Substitutions in a minibinder against 7,8-dihydroneopterin aldolase

The target is 7,8-dihydroneopterin aldolase from Rhodospirillales.

Target sequence: MSTRNAPVIKPLHHTELSPAIRHVFVRDLVVSARVGVYDHERANPQRVRINLDLSVREATGPLDDCLDNVLCYEQIIVKVRSIAHDGHVNLVETMAERIAAICLQDRRVASVRVRVEKLDVFADAASVGVEIERTSIFS

Starting binder sequence: GLRAYEPTMPLDASDEDVRRALLEALGEENADFVRRAVREARRRRRAVREARAARRGSPERREREARARGSLFYMNIYLRVQ

All structures and binding effects described here are model predictions, and experiments might show something different.

1. The first round makes the substitution E50R in the binder's second helix, where the glutamate lies against target R98 and forms a salt bridge with it. The variant is far inferior to the starting design by the score and is set aside. The model cannot place it reliably on the target, probably because an attraction between opposite charges has become a repulsion between arginines.

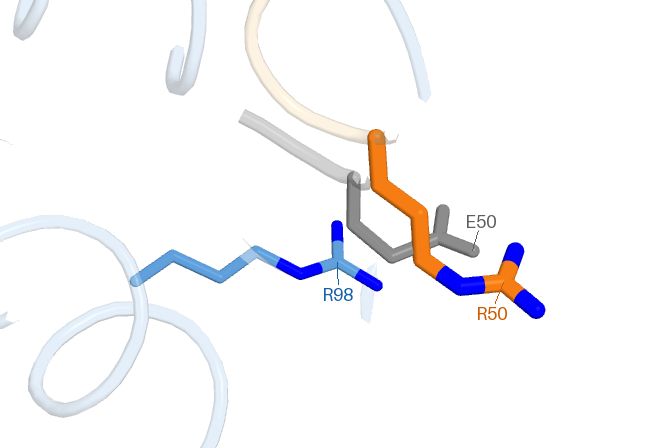
E50R beside target R98, with the old side chain in gray, the new one in orange and the target in blue. Here and below, any dashes link polar atoms that lie close in one sampled model; the text goes by what most predictions agree on, which may be fewer bonds.

2. L22W replaces a leucine of the first helix that touches target I9. This is expected to reduce affinity sharply, and the leucine stays. No dependable complex emerges, which suggests that the bulky indole does not fit where the binder closes around target I9.

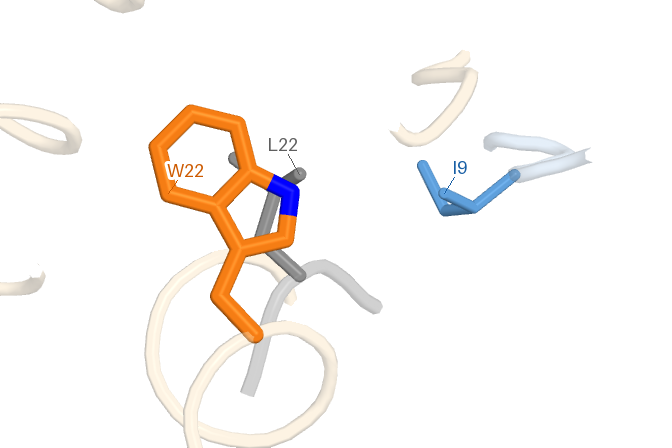
L22W shown with target I9.

3. Binder Y5, in the first strand, also rests on target I9, and Y5I exchanges its ring for a branched aliphatic group. By the model, the variant is much less likely to bind, and it is dropped. Its placement is uncertain, but hydrophobicity alone seems insufficient here, and the flat shape of tyrosine may matter.

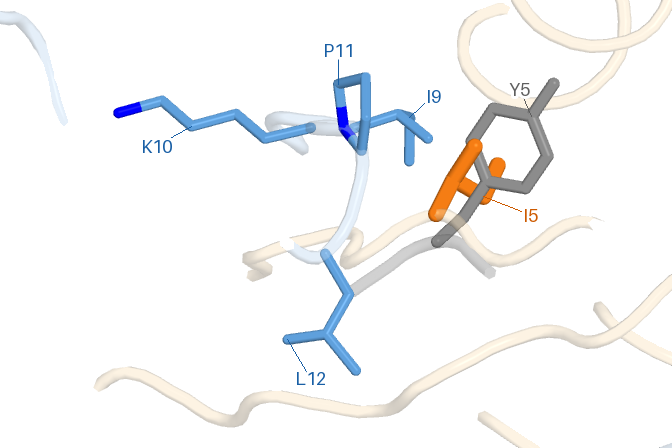
Y5I alongside target I9, K10, P11 and L12.

4. T8W alters a residue of the first strand whose backbone hydrogen-bonds to that of target V8. The score puts it far below the starting design, which is retained. No binding mode is well defined. Although backbone pairing needs no particular side chain, a large ring could crowd its neighbours and push the strands apart.

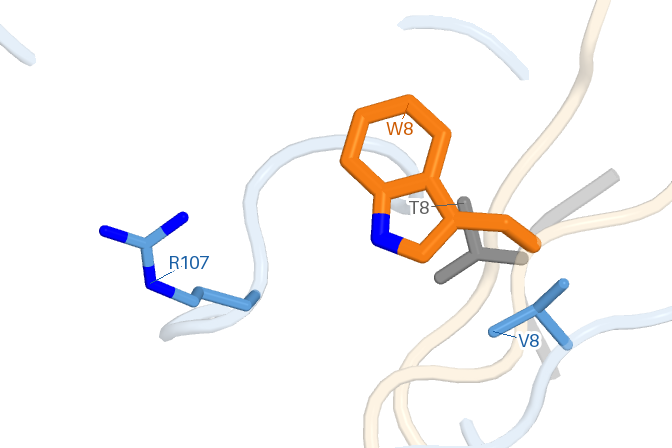
T8W with target V8 and R107.

5. D17G removes a side chain in the first helix that contacts target P7. A large loss of affinity is predicted, so the aspartate is kept. The model finds no convincing arrangement, perhaps because glycine both gives up the contact and makes the helix more flexible.

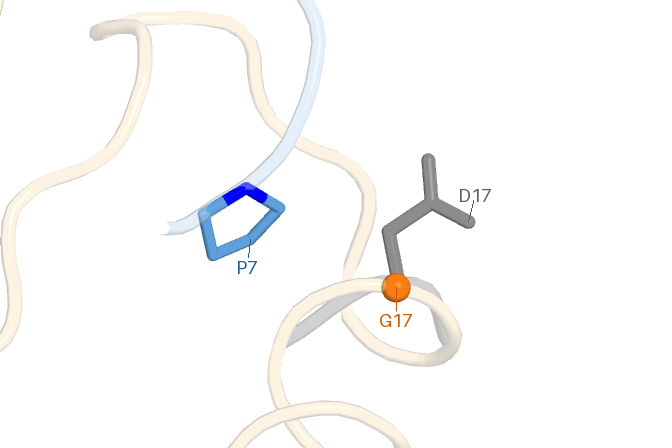
D17G near target P7.

6. A51I enlarges an alanine of the second helix that nestles among target I83, R98 and I102. The result is markedly inferior by the score and is discarded. Its contacts cannot be assigned with confidence; a space suited to a methyl group plausibly has no room for isoleucine.

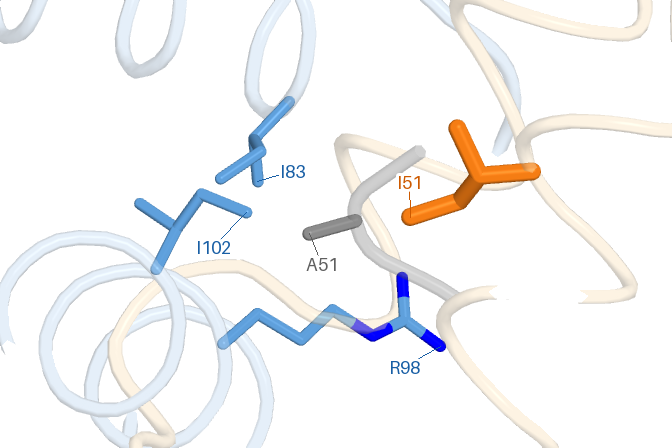
A51I among target I83, R98 and I102.

7. F33V shortens a side chain of the second helix that lies across I137, F138 and S139 at the target's C-terminus. Predicted affinity is essentially unchanged, and the starting sequence remains the best design so far. The valine reaches only target S139. Elsewhere, binder R44 gains contact with target L104, while binder D17, A21 and M75 lose touch with target P7, I9 and I137, respectively. The aromatic ring appears dispensable despite its wider reach.

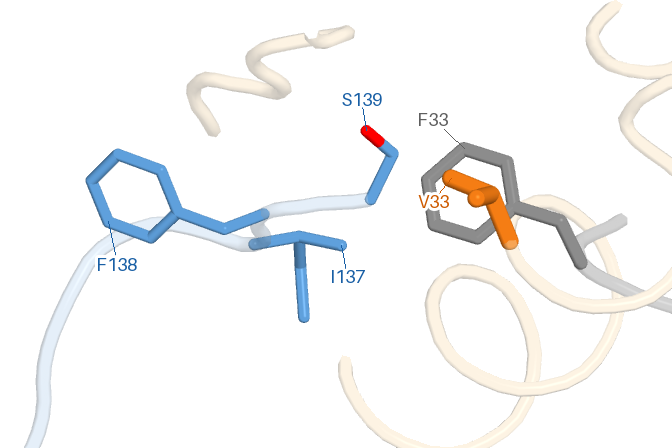
F33V with target I137, F138 and S139.

8. T8E puts an acid in place of the threonine whose backbone pairs with target V8. It is expected to enhance affinity, and the variant becomes the best design so far. The glutamate preserves the pairing and adds a salt bridge to target R107, while binder L2 loses contact with target F138. A flexible, negative side chain probably suits this positive neighbour in a way that tryptophan cannot.

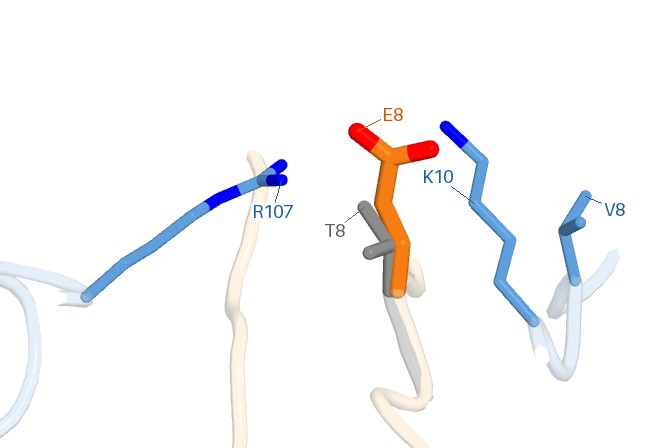
T8E with target V8, K10 and R107.

9. On the design carrying T8E, A21F replaces an alanine of the first helix that sits against target P7 and I9. The model rates binding as much less likely, and the alanine is retained. No trustworthy complex is obtained. The helix may approach the target too closely here to admit a phenyl ring.

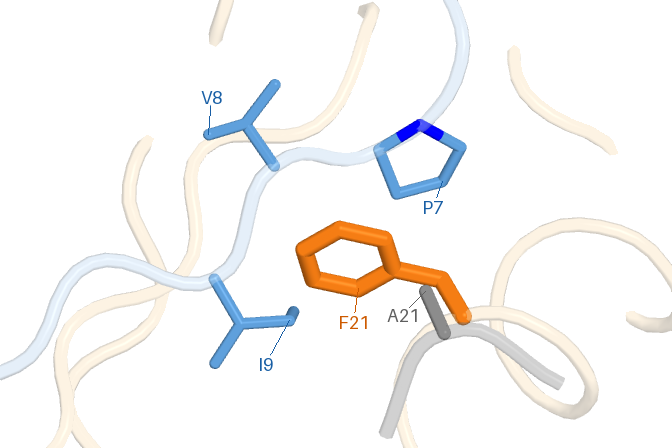
A21F beside target P7, V8 and I9.

10. A51L introduces leucine where the alanine now touches target I83 and I102. By the score, the variant is far inferior to the best design so far and is not kept. Its position on the target is unresolved. Leucine favors helices more than isoleucine does, so their shared outcome points to size as the likely difficulty.

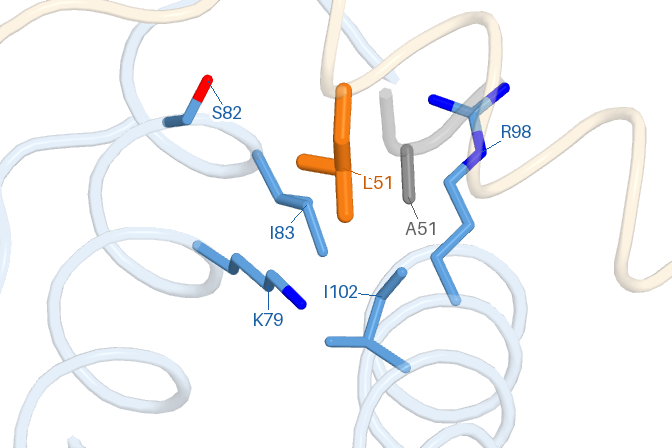
A51L with target K79, S82, I83, R98 and I102.

11. Y5W enlarges the aromatic residue that, in the current design, contacts target I9 and P11. Affinity is expected to fall steeply, so the tyrosine stays. The model settles on no reliable structure for the complex. Taken with Y5I, this suggests a need for the dimensions of tyrosine or for its hydroxyl, though these variants cannot distinguish the two.

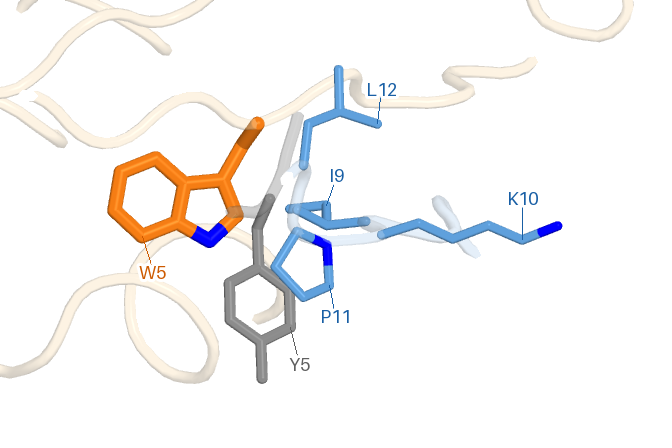
Y5W alongside target I9, K10, P11 and L12.

12. N76D turns an amide into an acid in the second strand, where the binder's backbone pairs with that of target I137. The variant is much less likely to bind, by the model, and is set aside. It has no credible docked arrangement, and the contacts do not explain why: nearby target R57 and R107 might have been expected to welcome a negative charge.

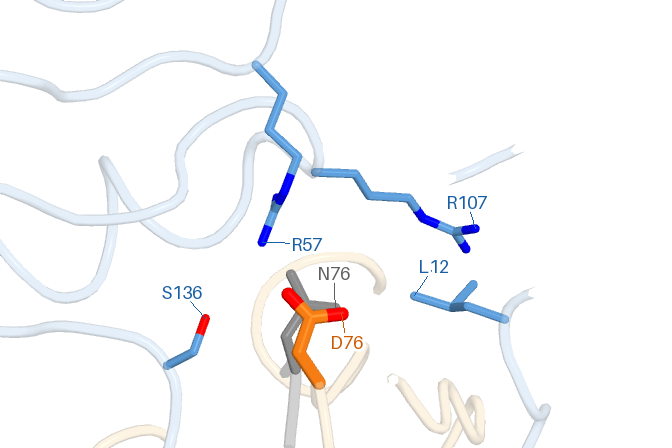
N76D with target L12, R57, R107 and S136.

13. F73N replaces a phenylalanine of the second strand that leans on target Q105. The result is greatly inferior by the score, leaving the phenylalanine in place. New contacts are uncertain, but a small polar amide presumably cannot supply the broad packing surface of the ring, which may also support the binder's own fold.

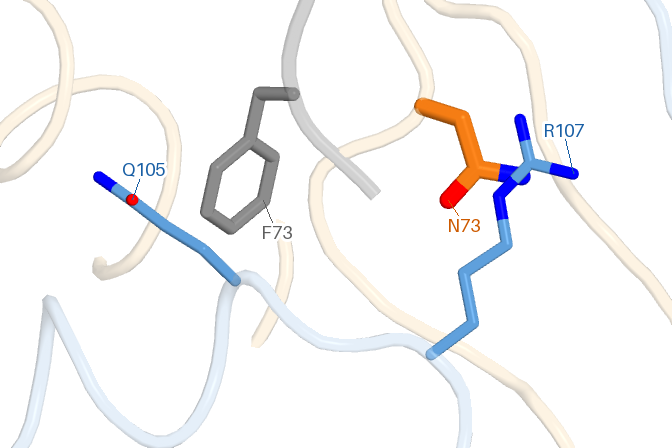
F73N near target Q105 and R107.

14. R44A truncates an arginine of the second helix that hydrogen-bonds to the backbone of target T135. The substitution is expected to reduce affinity greatly and is not carried forward. The binder is no longer placed with confidence. Alanine cannot make this side-chain bond, which may help fasten the helix to the target's last strand.

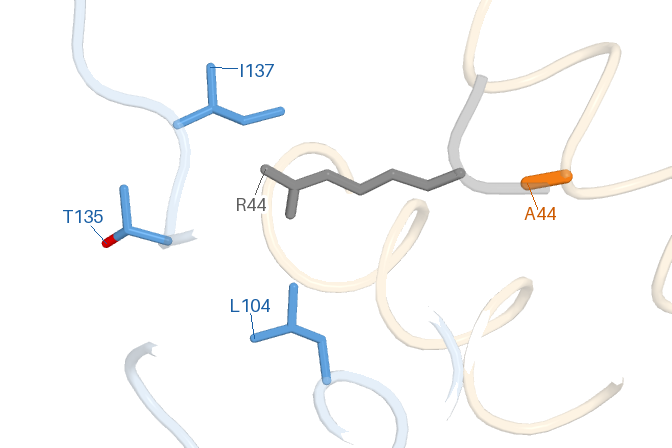
R44A with target L104, T135 and I137.

15. N76R puts a long, basic side chain on the residue whose backbone pairs with target I137. This variant is superior by the score, and N76R joins T8E in the best design so far. The arginine keeps the pairing and lies against target L12 and S136, although it approaches the like charge of target R57, and a hydrogen bond from binder Y78 to that residue is lost. The added packing probably outweighs the repulsion. Aspartate, being short, would offer little of it, so reach may matter more here than charge.

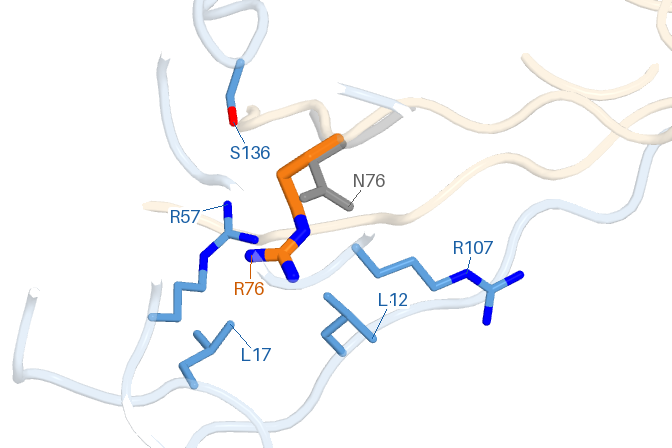
N76R with target L12, L17, R57, R107 and S136.

16. R55L changes a residue in the loop after the second helix, which at this stage makes a backbone hydrogen bond to target D86. The model finds the variant more likely to bind, and R55L is carried forward with T8E and N76R. The leucine settles against target K79 and I102. Binder A54 and R43 gain contacts with target I83 and R134, respectively, while binder R52 leaves target I102. The benefit plausibly comes from placing a nonpolar group against isoleucine and the aliphatic stem of lysine, and perhaps from removing positive charge near that lysine.

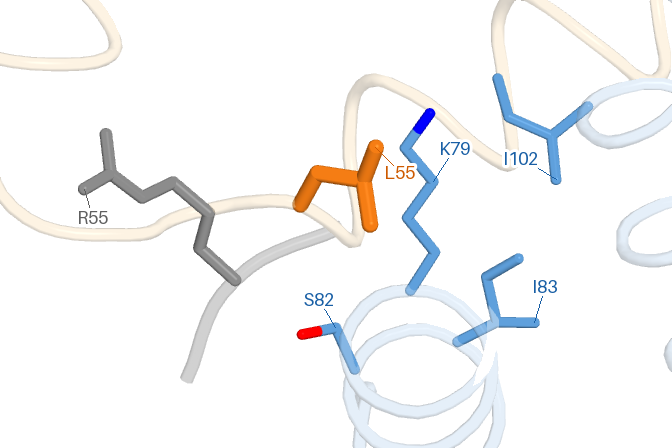
R55L with target K79, S82, I83 and I102.

17. D17F places an aromatic ring where the aspartate meets target P7. Relative to the best design so far, a large reduction in affinity is expected, and the substitution is dropped. The modelled complex is unreliable. Since both glycine and phenylalanine fare badly, the modest size or the charge of aspartate may be what counts.

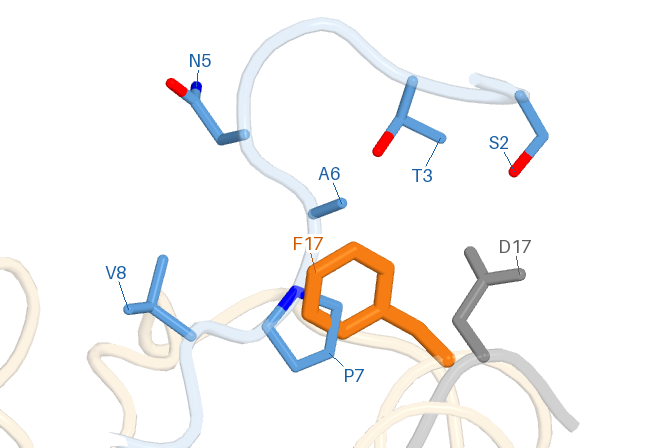
D17F with target S2, T3, N5, A6, P7 and V8.

18. A13V enlarges a binder loop residue that only grazes target P7. By the score it is far inferior, so the alanine remains. No clear binding mode is found, and so faint an original contact does not explain the result. The branched valine may disturb the loop between the first strand and the first helix.

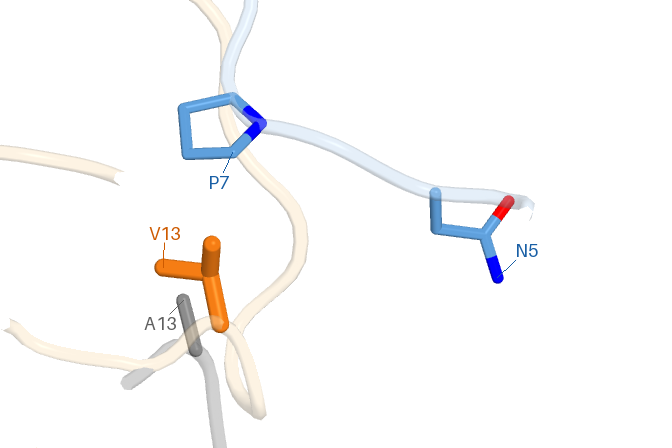
A13V near target N5 and P7.

19. A37V alters an alanine of the second helix that has no consistent contact with the target. The variant is about as likely to bind as the best design so far, by the model, and is not adopted. The valine just brushes target I137, while binder I77 loses contact with that residue, and binder R43 loses both its salt bridge to target E97 and its packing against target R134. These shifts appear either to be minor or to offset each other.

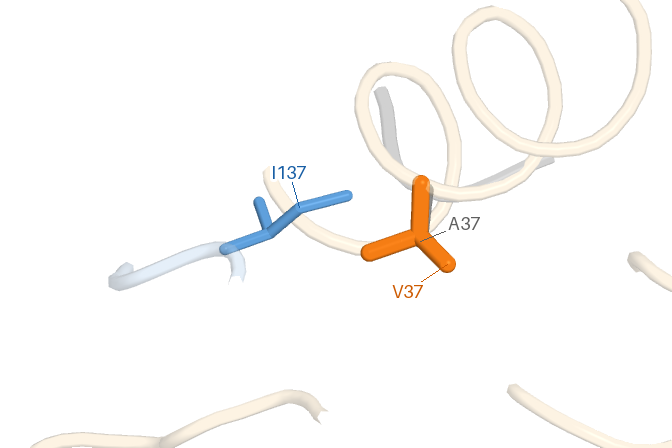
A37V beside target I137.

The best design overall combines T8E, R55L and N76R. It is far superior to the starting design by the score, and its interface is predicted with confidence.

Final binder sequence: GLRAYEPEMPLDASDEDVRRALLEALGEENADFVRRAVREARRRRRAVREARAALRGSPERREREARARGSLFYMRIYLRVQ

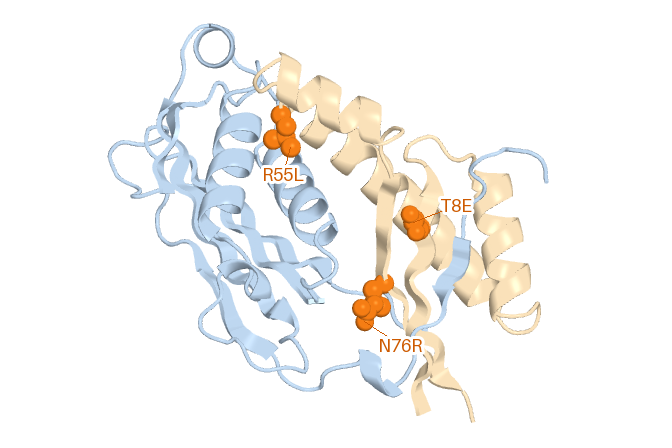
The final complex, with the target in pale blue, the binder in pale orange and the side chains from T8E, R55L and N76R as orange spheres.

The predictions favor a binder that pairs its backbone with both ends of the target. The first strand runs along target V8, K10 and L12, supported by tyrosine at binder position 5, aspartate at 17 and leucine at 22. Glutamate is preferred at position 8, although its salt bridge to target R107 is absent from the final model and may not be the whole explanation. The second strand pairs with target I137 and S139. Around it, the model favors phenylalanine at binder position 73, the long side chain of arginine at 76, and an arginine at 44 that reaches the backbone of target T135. Against the target's helices, it prefers an acid at binder position 50, facing target R98, and a nonpolar leucine at 55, beside target K79 and I102.

The same predictions argue against enlarging the alanines at binder positions 13, 21 and 51, introducing bulky rings at 8, 17 or 22, reversing the charge at 50, or placing aspartate at 76. They also disfavor isoleucine or tryptophan at 5 and the trimming of side chains at 17, 44 and 73. Binder positions 33 and 37 accept valine with little predicted effect. Charge alone is an incomplete guide on this target, and the favored side chains appear to be those whose length and shape also fit the available space.